Engineer: The target is the bacterial antitoxin HigA-2: MTRKKRNSRILQEVHEMASDLHRIGLIDKRRMREFDALCHLDVHEMPPQKIKSLRQQARVSQAVFAALLNTSVSTVQKWEIGDKKPSGPSLKLLNLIERKGLEAVL

The starting minibinder is: DEDPPLSDEDLALEKILMRHLRASVKTSLAKRFRRFLERNPGASPAKIARVKRELRRQLDITALAFRTRLRRLFRDDDDD

The predicted pose of the binder on its target:
Amino acid sequence: MTRKKRNSRILQEVHEMASDLHRIGLIDKRRMREFDALCHLDVHEMPPQKIKSLRQQARVSQAVFAALLNTSVSTVQKWEIGDKKPSGPSLKLLNLIERKGLEAVL
Amino acid sequence: DEDPPLSDEDLALEKILMRHLRASVKTSLAKRFRRFLERNPGASPAKIARVKRELRRQLDITALAFRTRLRRLFRDDDDD
């Protein structure tokens, strides 16, 4: 077994251990996200209120946000009210904005 | 105990994970201590010291359990 494949399996177990500690309150949400990143998990789904919060923190309109994400204003509006879920490239860009700020996609 | 020593790569990974774990738990316990002080403004110095000691013990026990389980993962992960 390669070292990289072995480490990936170990980090999956570590993520489960950290999730248990988070569930009982010994690791808060911010620190749990850092464990997610350390364990190299795939991009996570983004709830509507988080998408809206990211846009508002970046201080851009829905139209500007849509342009930056190469999507329509209607799509951003639907994301923010929960009528549509981001997928594919849009979800990856939203995760990148969450981690590194809006400047990562400019 | 006669377990073989971890490889340099395993030790480096363990160091990173344990540092992150200890920092994460310490942050949560610091919030609990702040809440204790807010809820108990008249607490004696002896009471405060006792609470600090209990929180430190919880950090140490949590870190030990995590490290022990992590080391088992390193050693159980051989060929199939």

Analyst: All structures and outcomes here are computed predictions, not laboratory measurements.

Engineer: The first trial is R69M. In the binder's second helix, R69 lies against the target's M17. What happens?

Analyst: The modelled interface deteriorates, so the starting design remains the baseline. The variant has no reliable placement on the target. Methionine might seem a natural neighbor for another methionine, and the contacts don't explain the loss.

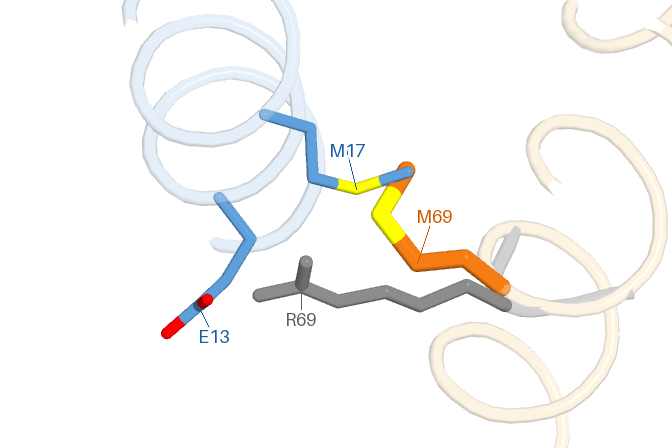
R69M overlaid on the earlier pose near target E13 and M17, with the old side chain gray, the new one orange and target residues blue. Throughout, dashed lines are the polar contacts of just the one model drawn; some don't hold up in repeat predictions, and the text doesn't count them.

Engineer: What about S24Y+F74Q? S24, in the first helix, touches target I27 and R31. F74, in the second, rests on target I10 and makes a backbone hydrogen bond with target R6.

Analyst: Predicted affinity decreases sharply, and the pair is dropped. The binder's position becomes uncertain. Tyrosine may crowd the space serine occupied, or polar glutamine may suit the hydrophobic I10 poorly; the two effects can't be separated.

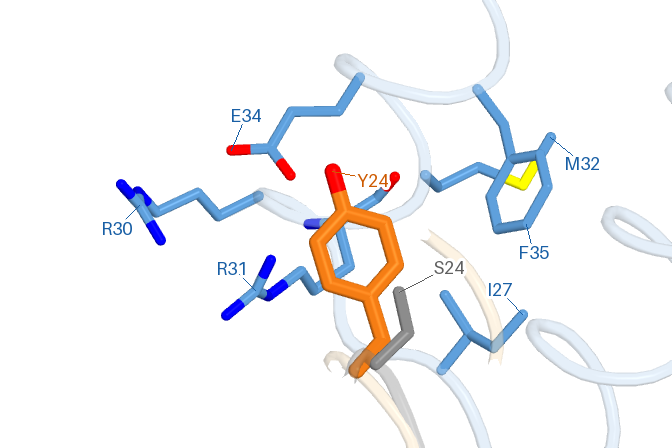
S24Y overlaid on the earlier pose, with target residues including I27, R31 and F35.

Engineer: Next is D77I, late in the second helix. D77 forms salt bridges with target R6 and R9, and also has close contact and a backbone hydrogen bond with R6.

Analyst: The modelled interface improves, and this becomes the baseline. I77 nestles against target R6, R9 and I10, while the binder's D78 and D80 take over the salt bridges to R6 and R9, respectively. Arginine has a hydrocarbon stem beneath its charged tip, so isoleucine probably adds nonpolar contact while the nearby acids satisfy the charges.

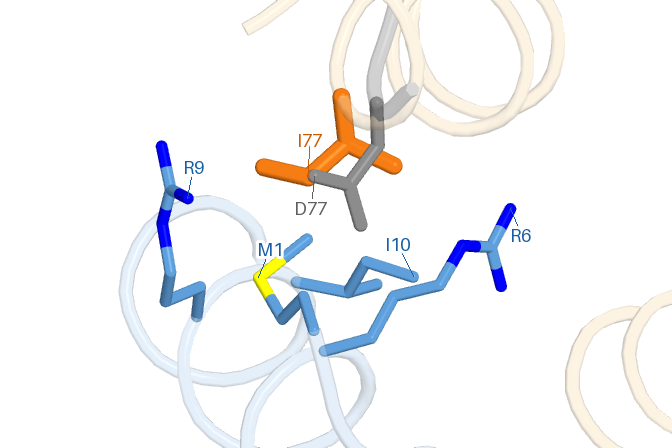
D77I with target R6, R9 and I10, the old binder overlaid on the new pose.

Engineer: And D10S+F74L? D10, in the first helix, pairs with the charges of target R3 and R6, while F74 meets target R6 and I10.

Analyst: That combination is computed to be strongly unfavorable and is discarded. No dependable arrangement of the complex emerges. Serine cannot form D10's salt bridges, a plausible cost, but leucine's different shape could also contribute.

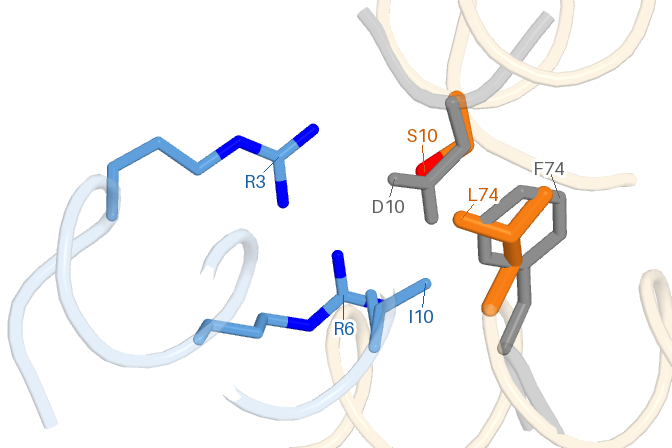
D10S+F74L overlaid on the earlier pose beside target R3, R6 and I10.

Engineer: How does R69D+D80W fare? In the baseline, R69 touches target M17 and forms a salt bridge with target D20. D80, at the tip of the tail, forms one with target R9.

Analyst: Predicted affinity is essentially unchanged, so the baseline stays. D69 still touches M17, and W80 lies against target E13 with a backbone hydrogen bond to R9. These contacts may offset the lost salt bridges. Since even a charge reversal is tolerated here, the R69M result can't simply reflect a need for positive charge.

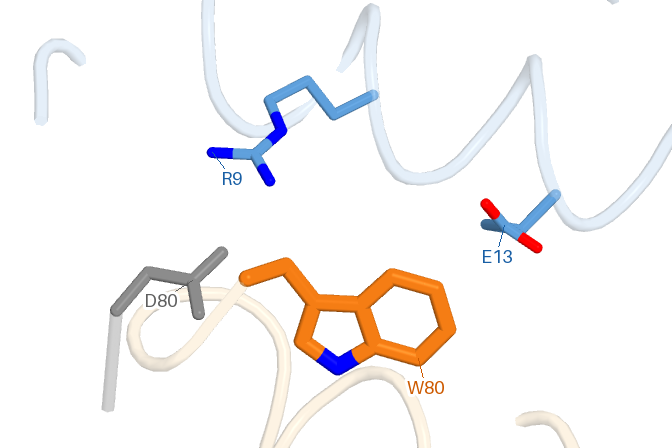
D80W with target R9 and E13, the old binder overlaid on the new pose.

Engineer: Take S28T+F74M. S28, in the first helix, touches target L26 and hydrogen-bonds to the backbone of target G25. F74 again starts against target I10 and R6.

Analyst: Predicted affinity increases, and both changes enter the baseline. T28 stays against L26 and now hydrogen-bonds to that residue's backbone. M74 keeps the backbone bond with R6 but lacks the I10 contact, so an aromatic ring isn't essential there. Threonine may suit the target's loop by offering a methyl group alongside its hydroxyl, though neither change can be credited alone.

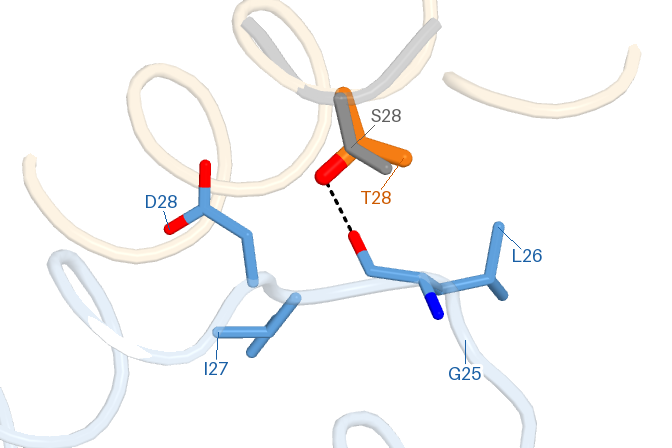
S28T beside target G25, L26, I27 and D28.

Engineer: What does K31L+L70Y do? K31, in the first helix, forms a salt bridge with target D28. L70, in the second, only grazes target I10, V14 and M17.

Analyst: The modelled interface deteriorates badly, and neither change is kept. The prediction settles on no trustworthy position for the binder. Leucine cannot pair with D28's charge, and tyrosine may be too large or polar for the hydrophobic patch opposite it. Either could be responsible.

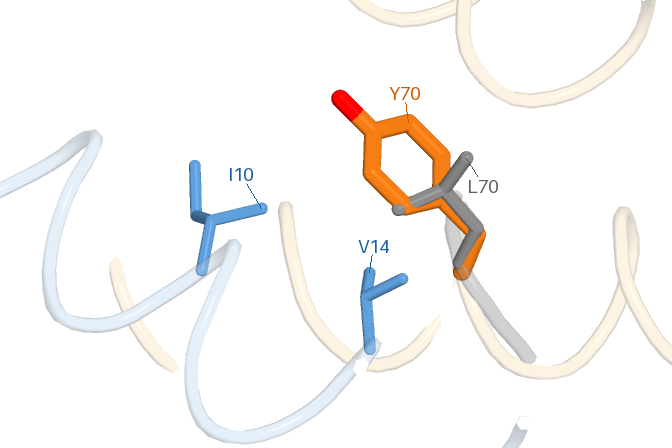
L70Y overlaid on the earlier pose near target I10 and V14.

Engineer: Now I16V+S24E, both in the first helix. I16 brushes target L38, and S24 sits against target I27 and R31.

Analyst: Predicted affinity decreases steeply, leaving the baseline in place. V16 has no consistent partner. E24 reaches target E34 and F35 and forms a salt bridge with R31, while binder T62 gains contact with target L26. However, binder H20 loses target E34 and F35, and binder T27 loses its hydrogen bond to R31. The longer glutamate may displace its neighbors, though shortening I16 could matter too.

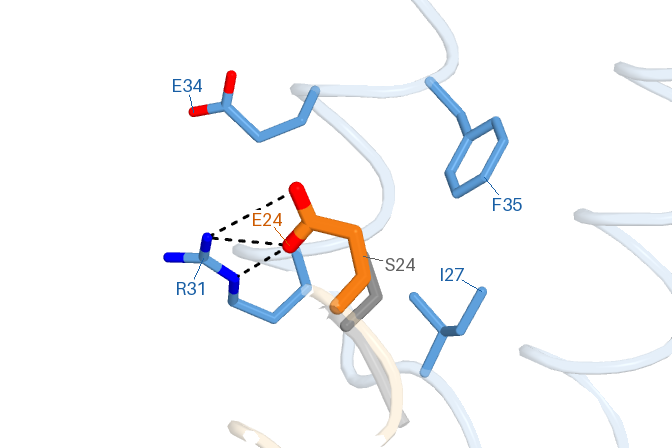
S24E among target I27, R31, E34 and F35.

Engineer: What about I48A? I48 is in the second helix and has no regular contact with the target.

Analyst: The change is computed to be neutral and isn't adopted. A48 is likewise out of contact, which probably explains the tolerance. Binder H20 loses its contact with target E34, at no evident cost.

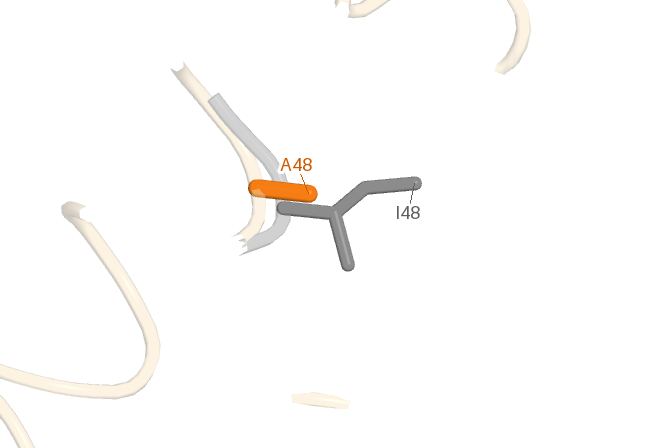
I48A, with no target residue near enough to be drawn.

Engineer: Then F66M+I77A, both in the second helix. F66 leans on target M17 and L21, and I77 on target R6, R9 and I10.

Analyst: There is a large decrease in predicted affinity, so both original residues stay. The variant can't be placed with confidence. Alanine removes most of the side chain introduced by D77I, and methionine replaces a broad, rigid ring with a flexible chain. Reduced hydrophobic contact at either site is a reasonable explanation.

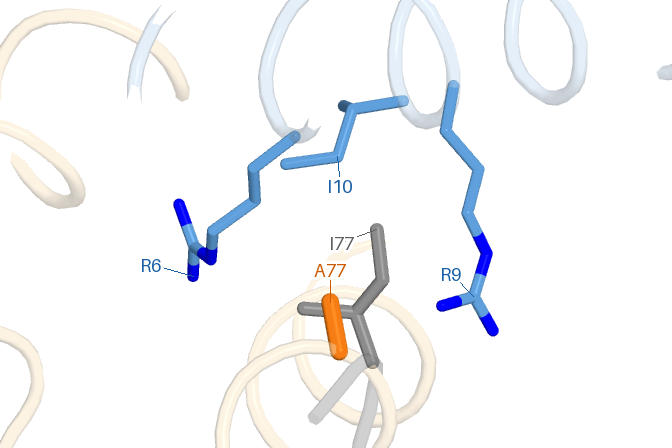
I77A beside target R6, R9 and I10.

Engineer: How about D10T+L17I in the first helix? D10 has salt bridges to target R3 and R6, and L17 contacts target L11, V14 and L38.

Analyst: The pair is computed to be highly unfavorable and is set aside. T10 merely skims target P89, and I17 retains only V14. Binder A12 and I16 gain contacts with target N70 and V105, respectively, while binder M74 loses its backbone bond with R6. The helix seems to shift, perhaps from losing the charge pairing, perhaps because isoleucine branches closer to the backbone than leucine.

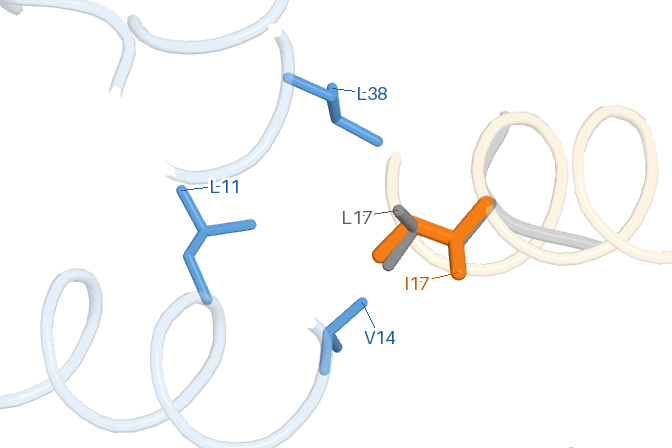
L17I with target L11, V14 and L38, the old binder overlaid on the new pose.

Engineer: Next comes D78E. At the end of the second helix, D78 now has only glancing contact with target M1 and R6.

Analyst: The modelled interface holds about level, and the baseline keeps aspartate. E78 forms a salt bridge with R6, presumably through its longer reach. Such pairings may add little when they are exposed to water.

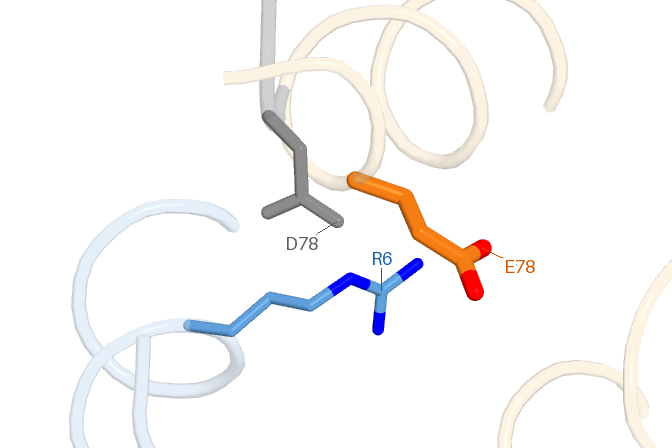
D78E beside target R6, the old binder overlaid on the new pose.

Engineer: And R32S? R32, in the first helix, hydrogen-bonds to the backbone of target G25.

Analyst: Predicted affinity hardly moves, and the change isn't carried forward. The short serine makes no lasting contact with the target, which suggests that this hydrogen bond is dispensable.

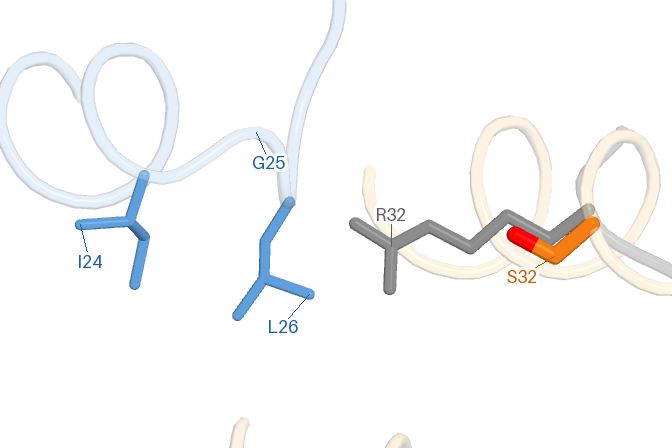
R32S near target I24, G25 and L26.

Engineer: What happens with E9S+S24T in the first helix? E9 lightly touches target R3, and S24 abuts target I27 and R31.

Analyst: The modelled interface deteriorates severely, so the baseline stands. Both new residues keep their predecessors' partners. Nearby, binder T27 trades its hydrogen bond with R31 for simple contact, and binder K31 ends up near that same positive arginine. Binder H20 loses target E34, while T62 gains target L26. Threonine's extra methyl may disturb a tight fit, although E9S can't be excluded.

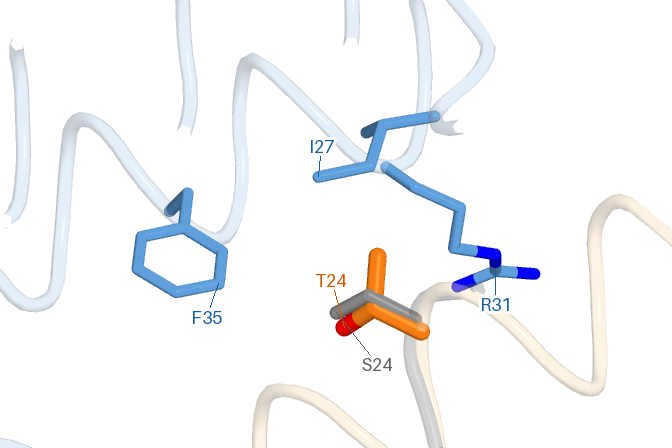
S24T with target I27, R31 and F35, the old binder overlaid on the new pose.

Engineer: Consider H20L+T27D, also in the first helix. H20 lies against target E34 and F35, and T27 hydrogen-bonds to target R31.

Analyst: These changes are computed to be favorable, and together they form the new baseline. L20 keeps contact with E34 and F35, and D27 forms salt bridges with target R30 and R31. Leucine plausibly suits the nonpolar ring of F35, while aspartate complements the neighboring arginines. How the gain divides between them is unknown.

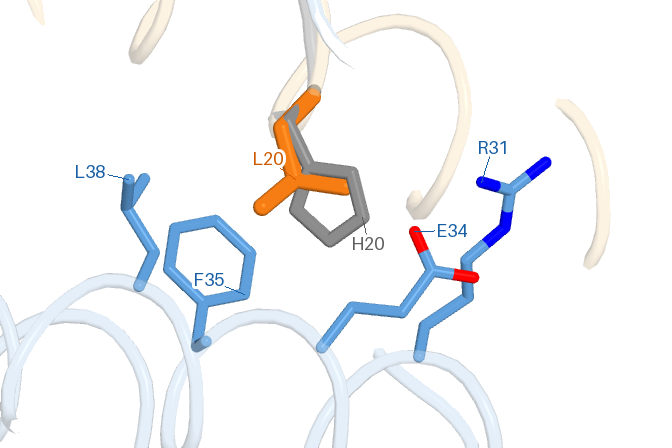
H20L with target R31, E34, F35 and L38, the old binder overlaid on the new pose.

Engineer: What about S7D+S24A? S7, in the loop before the first helix, has no stable target partner. S24 still meets target I27 and R31.

Analyst: Predicted affinity stays about the same, and the baseline is retained. D7 gains a salt bridge with target R3, A24 preserves serine's contacts, and binder L17 loses target L38. Position 24 appears to need smallness more than a hydroxyl, though D7 could be masking a cost.

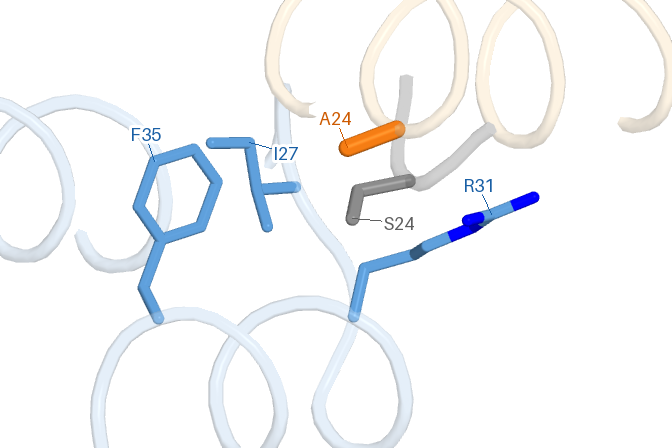
S24A beside target I27, R31 and F35.

Engineer: And S24T+L29V? S24 has those same partners, and L29, farther along the helix, just reaches target L26.

Analyst: A large decrease in predicted affinity rules the pair out. T24 still touches I27 and R31, but V29 loses steady contact. Binder E9 loses a hydrogen bond to target S87, while binder R69 gains a salt bridge with target D20. S24T has now accompanied steep losses with different partners, which points toward crowding at position 24 without isolating it.

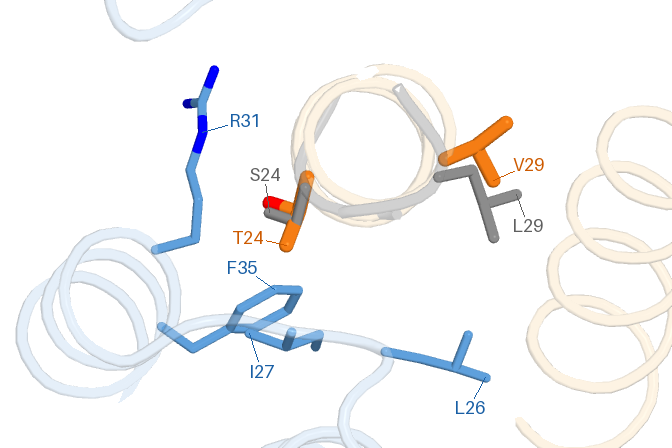
S24T+L29V near target L26, I27, R31 and F35.

Engineer: How does D27S+L73Q turn out? D27 pairs with target R30 and R31, and L73, in the second helix, rests on target I10 and E13.

Analyst: The modelled interface deteriorates greatly, and the pair is dropped. S27 has no persistent partner, and Q73 keeps only E13. Binder E9, L13 and F66 lose target S87, P89 and L21, respectively, despite new contacts from binder Q58 to target L26 and binder R69 to target E13. Removing both charge pairing and hydrophobic contact probably unsettles the two helices.

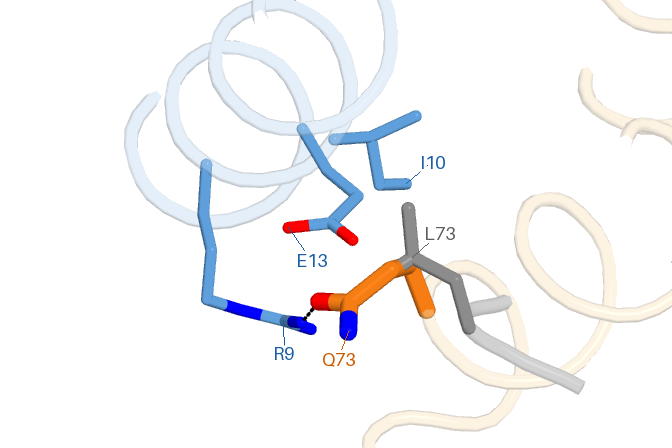
L73Q beside target R9, I10 and E13.

Engineer: Which design is best overall?

Analyst: The one carrying H20L+T27D+S28T+F74M+D77I. Its interface is confidently modelled, and its predicted affinity is far above that of the start. Its sequence is: DEDPPLSDEDLALEKILMRLLRASVKDTLAKRFRRFLERNPGASPAKIARVKRELRRQLDITALAFRTRLRRLMRDIDDD

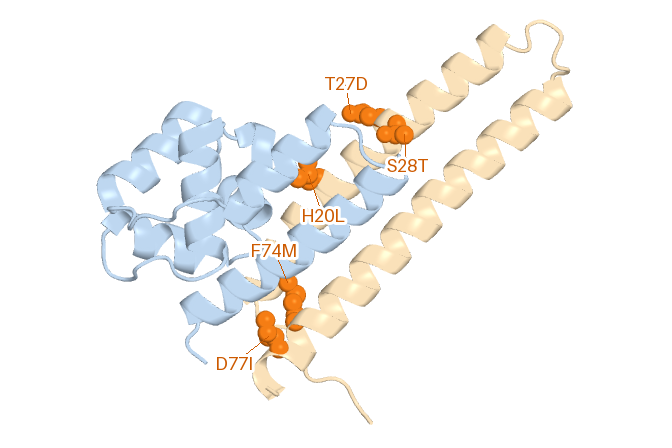
The whole final complex, with the target pale blue, the binder pale orange and side chains that differ from the start as orange spheres.

Engineer: So what does this target want from a binder?

Analyst: The predictions favor hydrophobic side chains along both helices. In the first, binder L13 meets target L11 and P89, I16 meets L93 and V105, L17 meets V14 and L38, and L20 and L21 meet F35. In the second, binder F66 covers target M17 and L21, and L73 and I77 cover I10, with I77 also against R6 and R9. D77I is the only gain traced to a single change.

Around these, they favor complementary polar groups: binder D27 facing target R30 and R31, K31 facing D28, and the acids at 10, 78 and 80 facing R6 and R9. Threonine at 28 suits the target's L26 loop, and methionine is accommodated at 74.

They favor serine or alanine at 24, since every larger residue there accompanies a steep loss. Also avoid R69M, tyrosine at 70, trimming the hydrophobic contacts, and removing the charges at 10, 27 or 31, bearing in mind that all but R69M are judged from paired changes. Extra salt bridges at the edges bring no clear predicted benefit.